The target is a bacterial MOSC domain-containing protein. Its site combines a partly nonpolar helical stretch with loops rich in arginine and glycine, and a 93-residue minibinder meets it mainly through the binder's third helix. All structures and binding effects here are computed rather than measured.

Target sequence: MALTVAGLWRYPVKTLAGEVLDDAWVDDDGIRGDRIVHVRGPEGVRTSRRQYQLLGLHGTLGADGIPLVNGEPWQSEAAAAAVREAAGADAWLAAYTGVERFDVLPLLVATDGAVQEFGRDIRRLRPNLLVGGVPGMAEREWEGRYLHIGTVVIRLDSLRARCPMTTVDPDAITRDPEVLRDIGRRFGGKLALNAEVVQPGRIRLHDVIHLV

Starting binder: MKVRSNFKEALKAIKNDPDPNAEFLLVANEEFLKSALNDPFFDPDDYSEDDLFAIYLFYVWVVYSEAKKYGKTLYVEYEGEEYSVEDFFKENE

Folding the sequences together gives this model.
Amino acid sequence: MALTVAGLWRYPVKTLAGEVLDDAWVDDDGIRGDRIVHVRGPEGVRTSRRQYQLLGLHGTLGADGIPLVNGEPWQSEAAAAAVREAAGADAWLAAYTGVERFDVLPLLVATDGAVQEFGRDIRRLRPNLLVGGVPGMAEREWEGRYLHIGTVVIRLDSLRARCPMTTVDPDAITRDPEVLRDIGRRFGGKLALNAEVVQPGRIRLHDVIHLV
Amino acid sequence: MKVRSNFKEALKAIKNDPDPNAEFLLVANEEFLKSALNDPFFDPDDYSEDDLFAIYLFYVWVVYSEAKKYGKTLYVEYEGEEYSVEDFFKENE
């Protein structure tokens, strides 16, 4: 089976719901515009693990590279109010750069076989890239391998230990703890692969992927 | 028996311990969760009991998967009681 780019996502505001892409620039630090704004409180970065209502807000990248919260510029009062409602009155949005803006590595790579086995909405996994044409749980054998997509090279580092964010229904924004129990029980707590960029470039839906 | 209550330290110890027959006791307490969630401001009162317990089960399963990978034996202490991992997971079906 030929492997292909079956899906692409970007999450301009860390923790918020992201956006589906037809194509993406992949820089040394991941998808261009990915996680370049985050939510803070006095304690530091604030995530959906405590404030899962943040997953009900939508982060997108505007035409000039300005992140939007529910369609509003991230520095606007509308965006600030939405964030305070979801994450607390003492929450605010801040720009962020550097590798620490990612929980593990800049990219998360899912495979269609594993998503089919999981049997739930892929949005719970928050991938950047979905590889299509992958039979069953073949991704379990992919640690240390490379994806070649045109001139782009991505190193697959390790299977990703999941977190409580997966329990949140992406439409209803309600928790179902059985999701996390199931991931633990059936998948050893790990789905999808942490990945990093070796050679930057542009990728598009339906591009052929070579696994090396 | 080697006792660990920090999630990251438990994973590291399981992977790196030179004893192929090492036995570990994982203390699944609030410290364990804070380290696993990487959240020093974690507050268990922000979660329902069912949600919180699911999070405990999940991170125990992650450590157990690592123990199996490296051939080590894992026991779990939860709320003052010690379990085999198999019994711990049965208690929650």

The target's Pro164, Leu180 and Ile183 offer nonpolar surface, while its Arg49, Arg175, Arg181 and Arg185 supply positive charge.

## Position 37

Q: Binder Leu37 touches target Arg49 and Pro164. Does changing leucine 37 to tyrosine improve recognition?

A: No, predicted recognition worsens, and the starting design stays. The mutant cannot be placed reliably, so contacts offer no explanation.

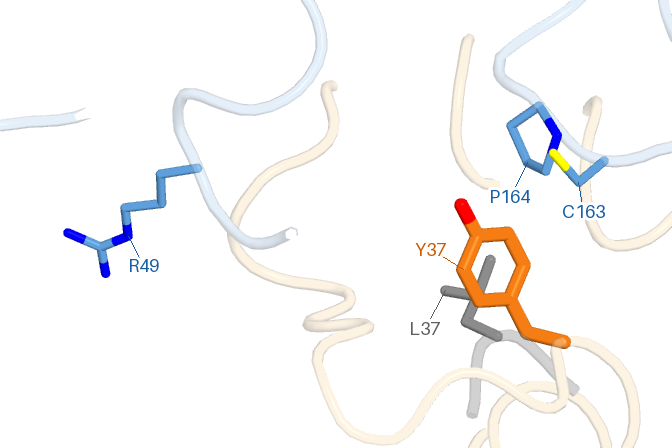
Leucine 37 (gray) to tyrosine (orange), with target Arg49, Cys163 and Pro164 in blue. Throughout, dashed lines are the polar contacts of just the one model drawn; the text follows the consensus of the predictions, so the two can differ.

## Position 55

Q: Binder Ile55 rests on target Pro164. True or false: isoleucine 55 to methionine changes binding very little.

A: False; predicted binding improves greatly, making this the best design so far. Met55 keeps Pro164 and reaches target Leu180, though binder Leu37 and Tyr59 lose some packing. A longer, flexible chain probably spans this nonpolar patch better.

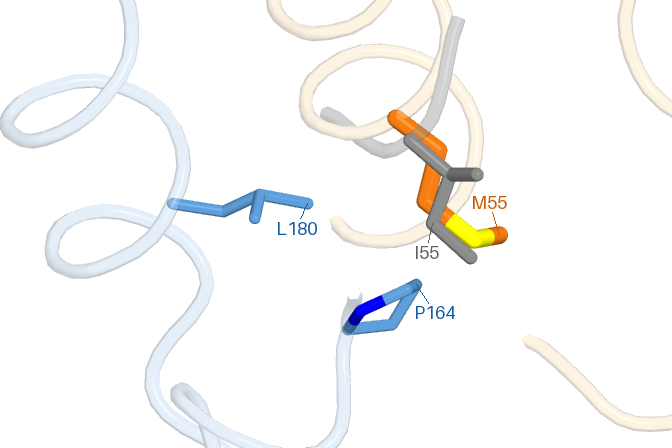
Isoleucine 55 to methionine, with target Pro164 and Leu180.

## Position 58

Q: Binder Phe58 contacts target Arg162, Leu180, Ile183, Gly184 and Gly189. What does phenylalanine 58 to leucine do to predicted affinity?

A: It rises sharply, and the change is carried forward. Leu58 keeps Leu180, Ile183 and Gly189, while binder Phe41, Asp46 and Ala54 gain packing. The smaller side chain may let the binder settle closer.

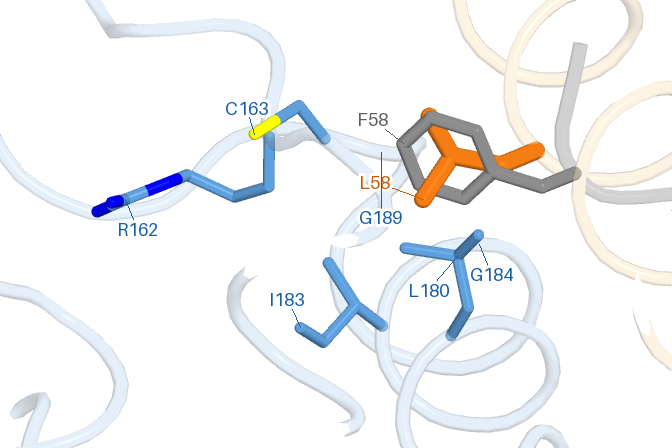
Phenylalanine 58 to leucine, with target Arg162, Leu180, Ile183 and Gly189.

## Positions 37 and 62

Q: Binder Leu37 touches target Pro164, and Val62 touches target Ala161 and Gly189. Leucine 37 to phenylalanine with valine 62 to phenylalanine: keep, cut or indifferent?

A: Cut; predicted binding is far worse, with no dependable complex. The rings may crowd the interface, but neither can be blamed alone.

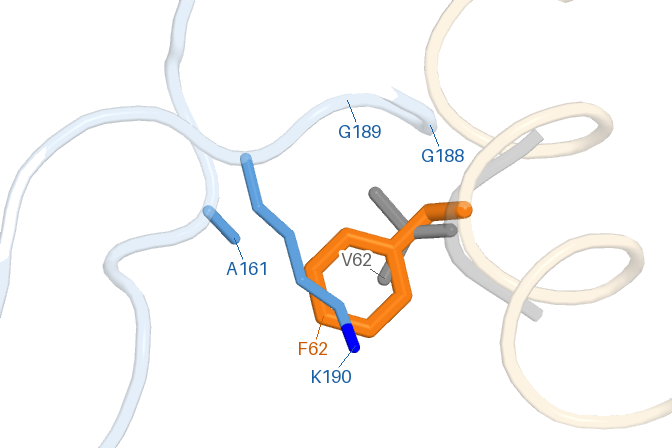
Valine 62 to phenylalanine, with target Ala161, Gly189 and Lys190.

## Position 61

Q: Binder Trp61 lies across target Gly184, Arg185 and Gly188. Does tryptophan 61 to threonine tighten or loosen the modelled complex?

A: It loosens it, so tryptophan stays. Thr61 reaches only Gly188, and salt bridges to target Lys190 and Glu143 disappear elsewhere. Glycines leave backbone exposed, which a broad ring probably covers better.

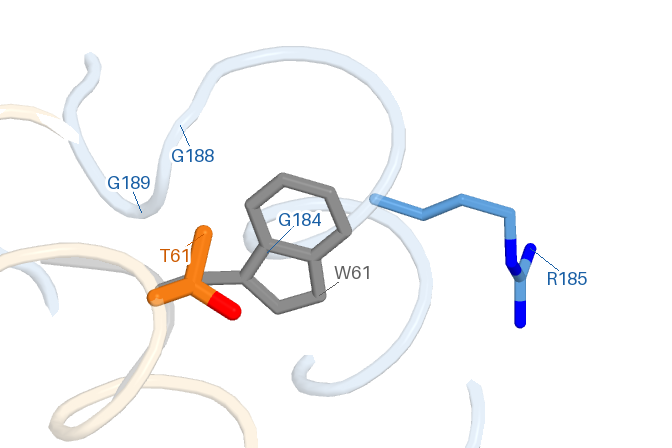
Tryptophan 61 to threonine, with target Gly184, Arg185 and Gly188.

## Position 61 again

Q: Given that binder Trp61 touches target Arg185, does tryptophan 61 to glutamate improve recognition?

A: No, predicted recognition worsens greatly, and the binder's placement becomes uncertain. An opposite charge near the arginine apparently cannot replace the ring's packing.

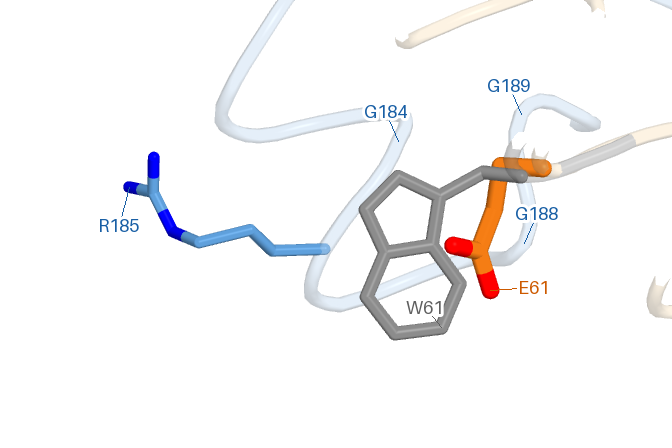
Tryptophan 61 to glutamate, with target Gly184, Arg185 and Gly188.

## Positions 37 and 47

Q: Binder Leu37 meets target Pro164, while Tyr47 touches target Arg175 and hydrogen-bonds to the Arg49 backbone. True or false: leucine 37 to histidine with tyrosine 47 to arginine matters little.

A: False; predicted binding deteriorates severely, and no reliable arrangement emerges. The target's arginines may repel the new one, though the changes are not separated.

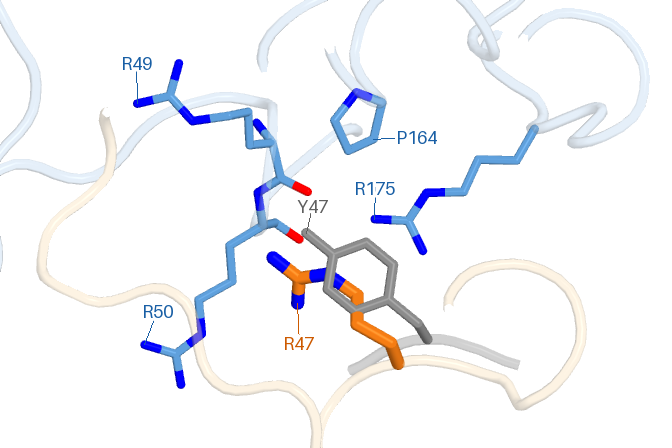
Tyrosine 47 to arginine, overlaid on the earlier pose, with target Arg49 and Arg175.

## Position 93

Q: Binder Glu93 forms a salt bridge with target Arg185. How does predicted affinity respond to changing glutamate 93 to tyrosine?

A: It holds about steady, and glutamate stays. Tyr93 lies against target Arg181 and Arg185 and hydrogen-bonds to the Arg181 backbone, perhaps offsetting the lost bridge.

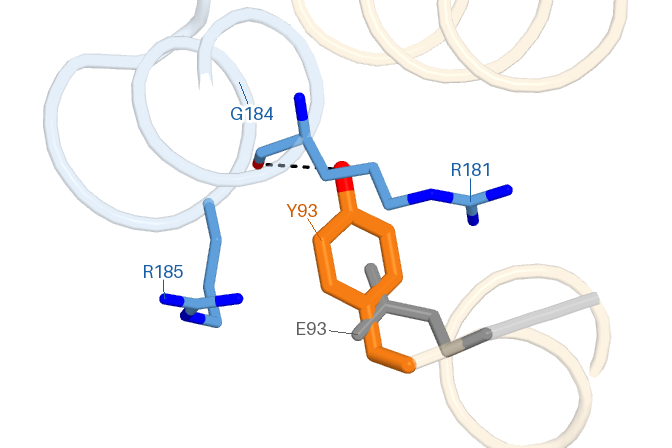
Glutamate 93 to tyrosine, with target Arg181 and Arg185.

## Positions 37 and 46

Q: Binder Leu37 sits on target Pro164, while Asp46 pairs with target Arg50 and makes a backbone hydrogen bond with Arg175. What is your call on leucine 37 to histidine with aspartate 46 to asparagine?

A: Cut; predicted binding worsens greatly. The model is too uncertain to show contacts, but poorer nonpolar packing or the lost charge could contribute.

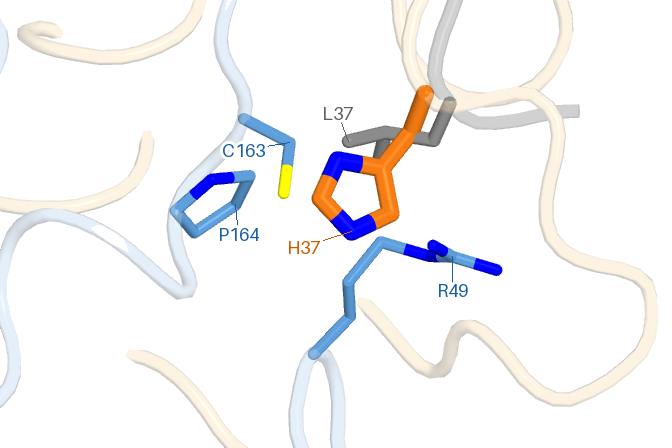
Leucine 37 to histidine, overlaid on the earlier pose, with target Arg49 and Pro164.

## Positions 58 and 61

Q: Binder Leu58 touches target Leu180, Ile183 and Gly189, and Trp61 covers target Gly184, Arg185 and Gly188. Does leucine 58 to phenylalanine with tryptophan 61 to arginine tighten or loosen the modelled complex?

A: It loosens it greatly. Phe58 regains its old contacts, the packing gained elsewhere with leucine vanishes, and Arg61 touches only Gly184. The earlier single changes suggest that both positions contribute.

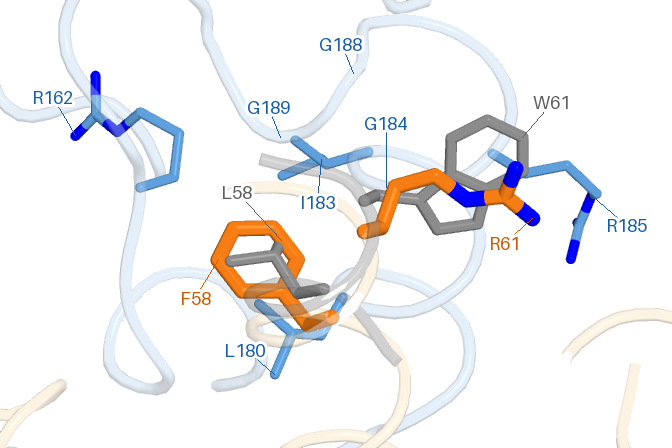
Leucine 58 to phenylalanine and tryptophan 61 to arginine, with target Leu180, Ile183, Gly184 and Arg185.

## Positions 53 and 93

Q: Binder Phe53 has no lasting target contact, and Glu93 pairs with target Arg185. Does phenylalanine 53 to serine with glutamate 93 to aspartate improve recognition?

A: Yes, predicted recognition improves, and both join the best design so far. Ser53 hydrogen-bonds to target Arg181, while Asp93 keeps the Arg185 bridge and adds packing there. Either or both may explain the gain.

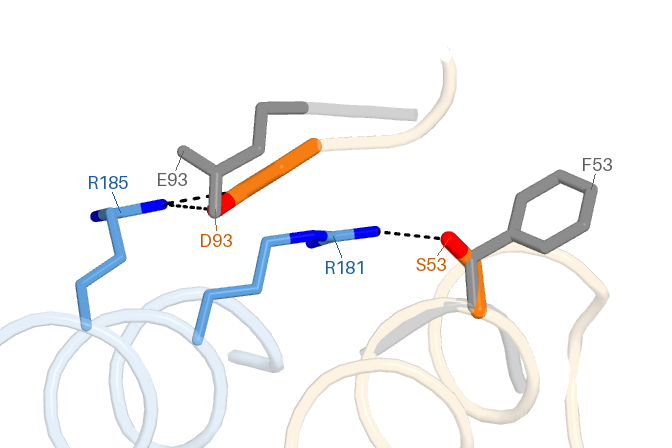
Phenylalanine 53 to serine and glutamate 93 to aspartate, with target Arg181 and Arg185.

## Positions 38 and 41

Q: Binder Asn38 grazes target Arg49 and Asp103, and Phe41 contacts target Glu43, Gly44 and Arg50. True or false: asparagine 38 to aspartate with phenylalanine 41 to methionine changes predicted binding very little.

A: True, and neither is adopted. Asp38 has no consistent partner and Met41 keeps only Glu43, suggesting that the lost contacts contribute little.

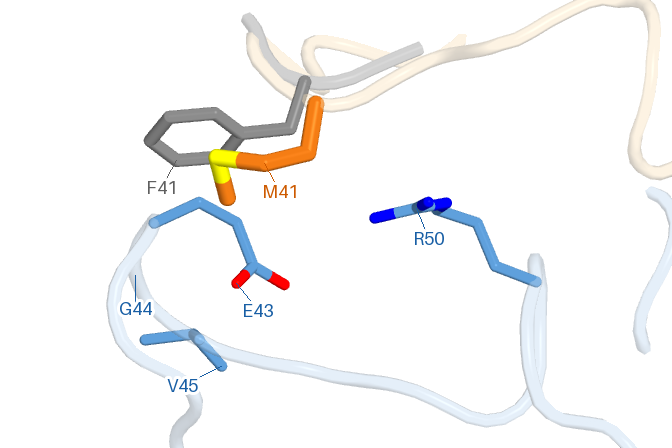
Phenylalanine 41 to methionine, with target Glu43, Gly44 and Arg50.

## Positions 46 and 58

Q: Binder Asp46 makes a backbone hydrogen bond with target Arg175, and Leu58 meets target Leu180, Ile183 and Gly189. What follows from aspartate 46 to histidine with leucine 58 to lysine?

A: Predicted affinity falls. His46 keeps the bond and touches target Arg50. Lys58 hydrogen-bonds to the target's Arg162 backbone but loses Ile183, and packing thins elsewhere. Charge in a nonpolar patch is a plausible cost, though histidine may share the blame.

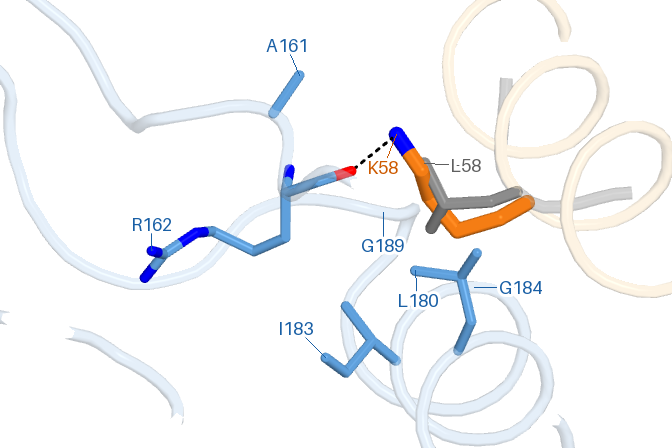
Leucine 58 to lysine, with target Arg162, Leu180, Ile183 and Gly189.

## Positions 51 and 55

Q: Binder Asp51 forms a salt bridge with target Arg175, and Met55 spans target Pro164 and Leu180. Aspartate 51 to tyrosine with methionine 55 to tryptophan: keep, cut or indifferent?

A: Cut; predicted binding worsens. Tyr51 hydrogen-bonds to target Thr167 and touches Arg175 and Pro177, while Trp55 keeps methionine's partners. Losing the bridge, along with packing by binder Phe41 and Tyr47, may outweigh the new hydrogen bonds here and elsewhere.

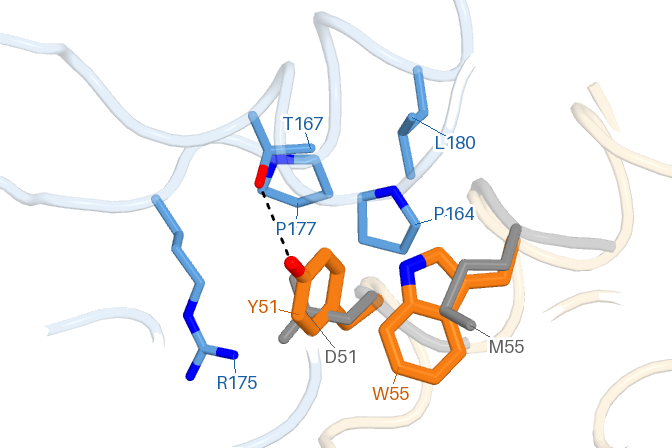
Aspartate 51 to tyrosine and methionine 55 to tryptophan, with target Pro164, Thr167, Arg175 and Leu180.

## Position 66

Q: Binder Glu66 pairs with target Lys190. Does glutamate 66 to tryptophan tighten or loosen the complex?

A: Neither; modelled binding is essentially unchanged, and glutamate stays. Trp66 only brushes Lys190, so this salt bridge seems dispensable.

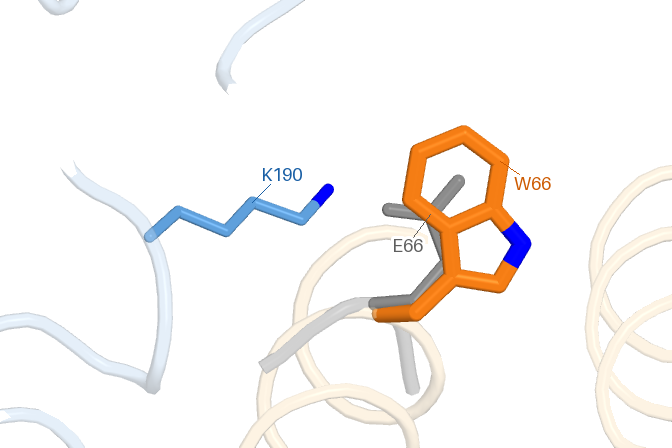
Glutamate 66 to tryptophan, with target Lys190.

## Positions 54 and 58

Q: Binder Ala54 nestles against target Pro177, Leu180 and Arg181, and Leu58 against target Leu180, Ile183 and Gly189. Does alanine 54 to lysine with leucine 58 to glutamate improve recognition?

A: No, predicted recognition is far worse, with no trustworthy placement. Burying charges at these close-packed positions is probably costly, though each one's share is unknown.

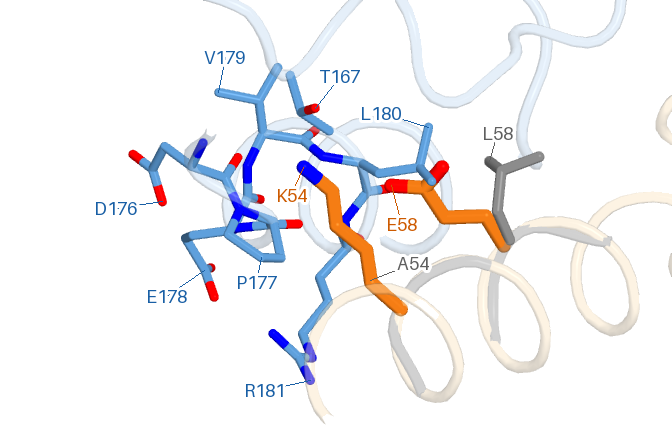
Alanine 54 to lysine and leucine 58 to glutamate, overlaid on the earlier pose, with target Pro177, Leu180 and Arg181.

## Position 41

Q: Binder Phe41 touches target Glu43 and Gly44 and makes a backbone hydrogen bond with Arg50. True or false: phenylalanine 41 to aspartate barely alters predicted binding.

A: True, and phenylalanine stays. Asp41 retains only Glu43, again suggesting that the ring is optional.

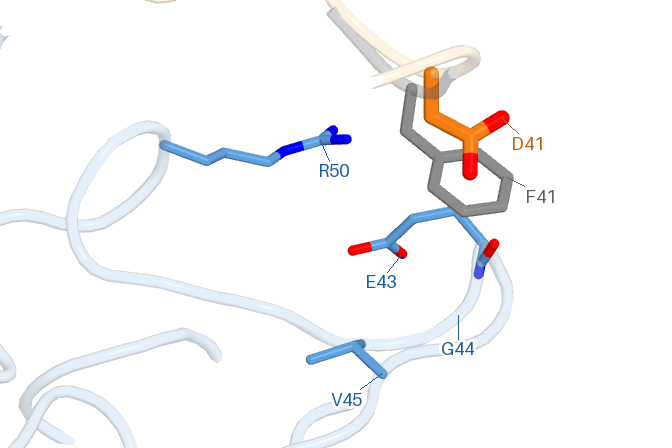
Phenylalanine 41 to aspartate, with target Glu43, Gly44 and Arg50.

## What the target wants

The best design overall carries isoleucine 55 to methionine, phenylalanine 58 to leucine, phenylalanine 53 to serine and glutamate 93 to aspartate. It is predicted to bind far better than the start.

Final binder: MKVRSNFKEALKAIKNDPDPNAEFLLVANEEFLKSALNDPFFDPDDYSEDDLSAMYLLYVWVVYSEAKKYGKTLYVEYEGEEYSVEDFFKEND

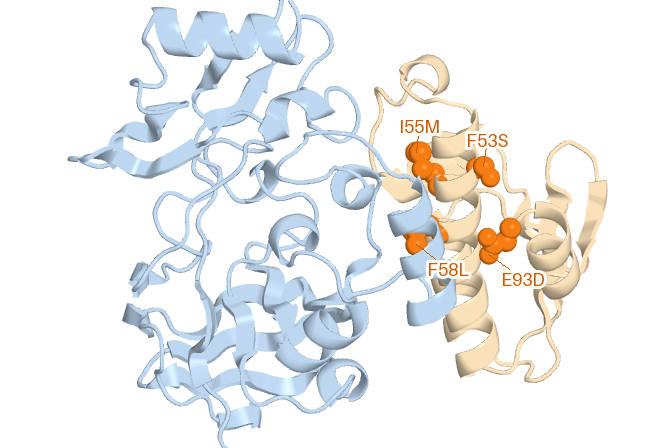
The final complex, with the target pale blue, the binder pale orange and the changed side chains as orange spheres.

The predictions favor well-fitted nonpolar side chains on the binder's third helix: flexible methionine at 55 across target Pro164 and Leu180, medium-sized leucine at 58 against target Leu180 and Ile183, and broad tryptophan at 61 over target Gly184, Arg185 and Gly188. They also favor keeping binder Leu37.

On the weaker evidence of paired changes, they favor a small binder Ala54, a compact Val62, and polar or acidic partners for the target's arginines at binder positions 46, 47, 51, 53 and 93. Binder positions 38, 41 and 66 appear tolerant, and 93 also accepts tyrosine. The predictions argue against rings at 37, phenylalanine or charge at 58, and small or charged replacements for Trp61.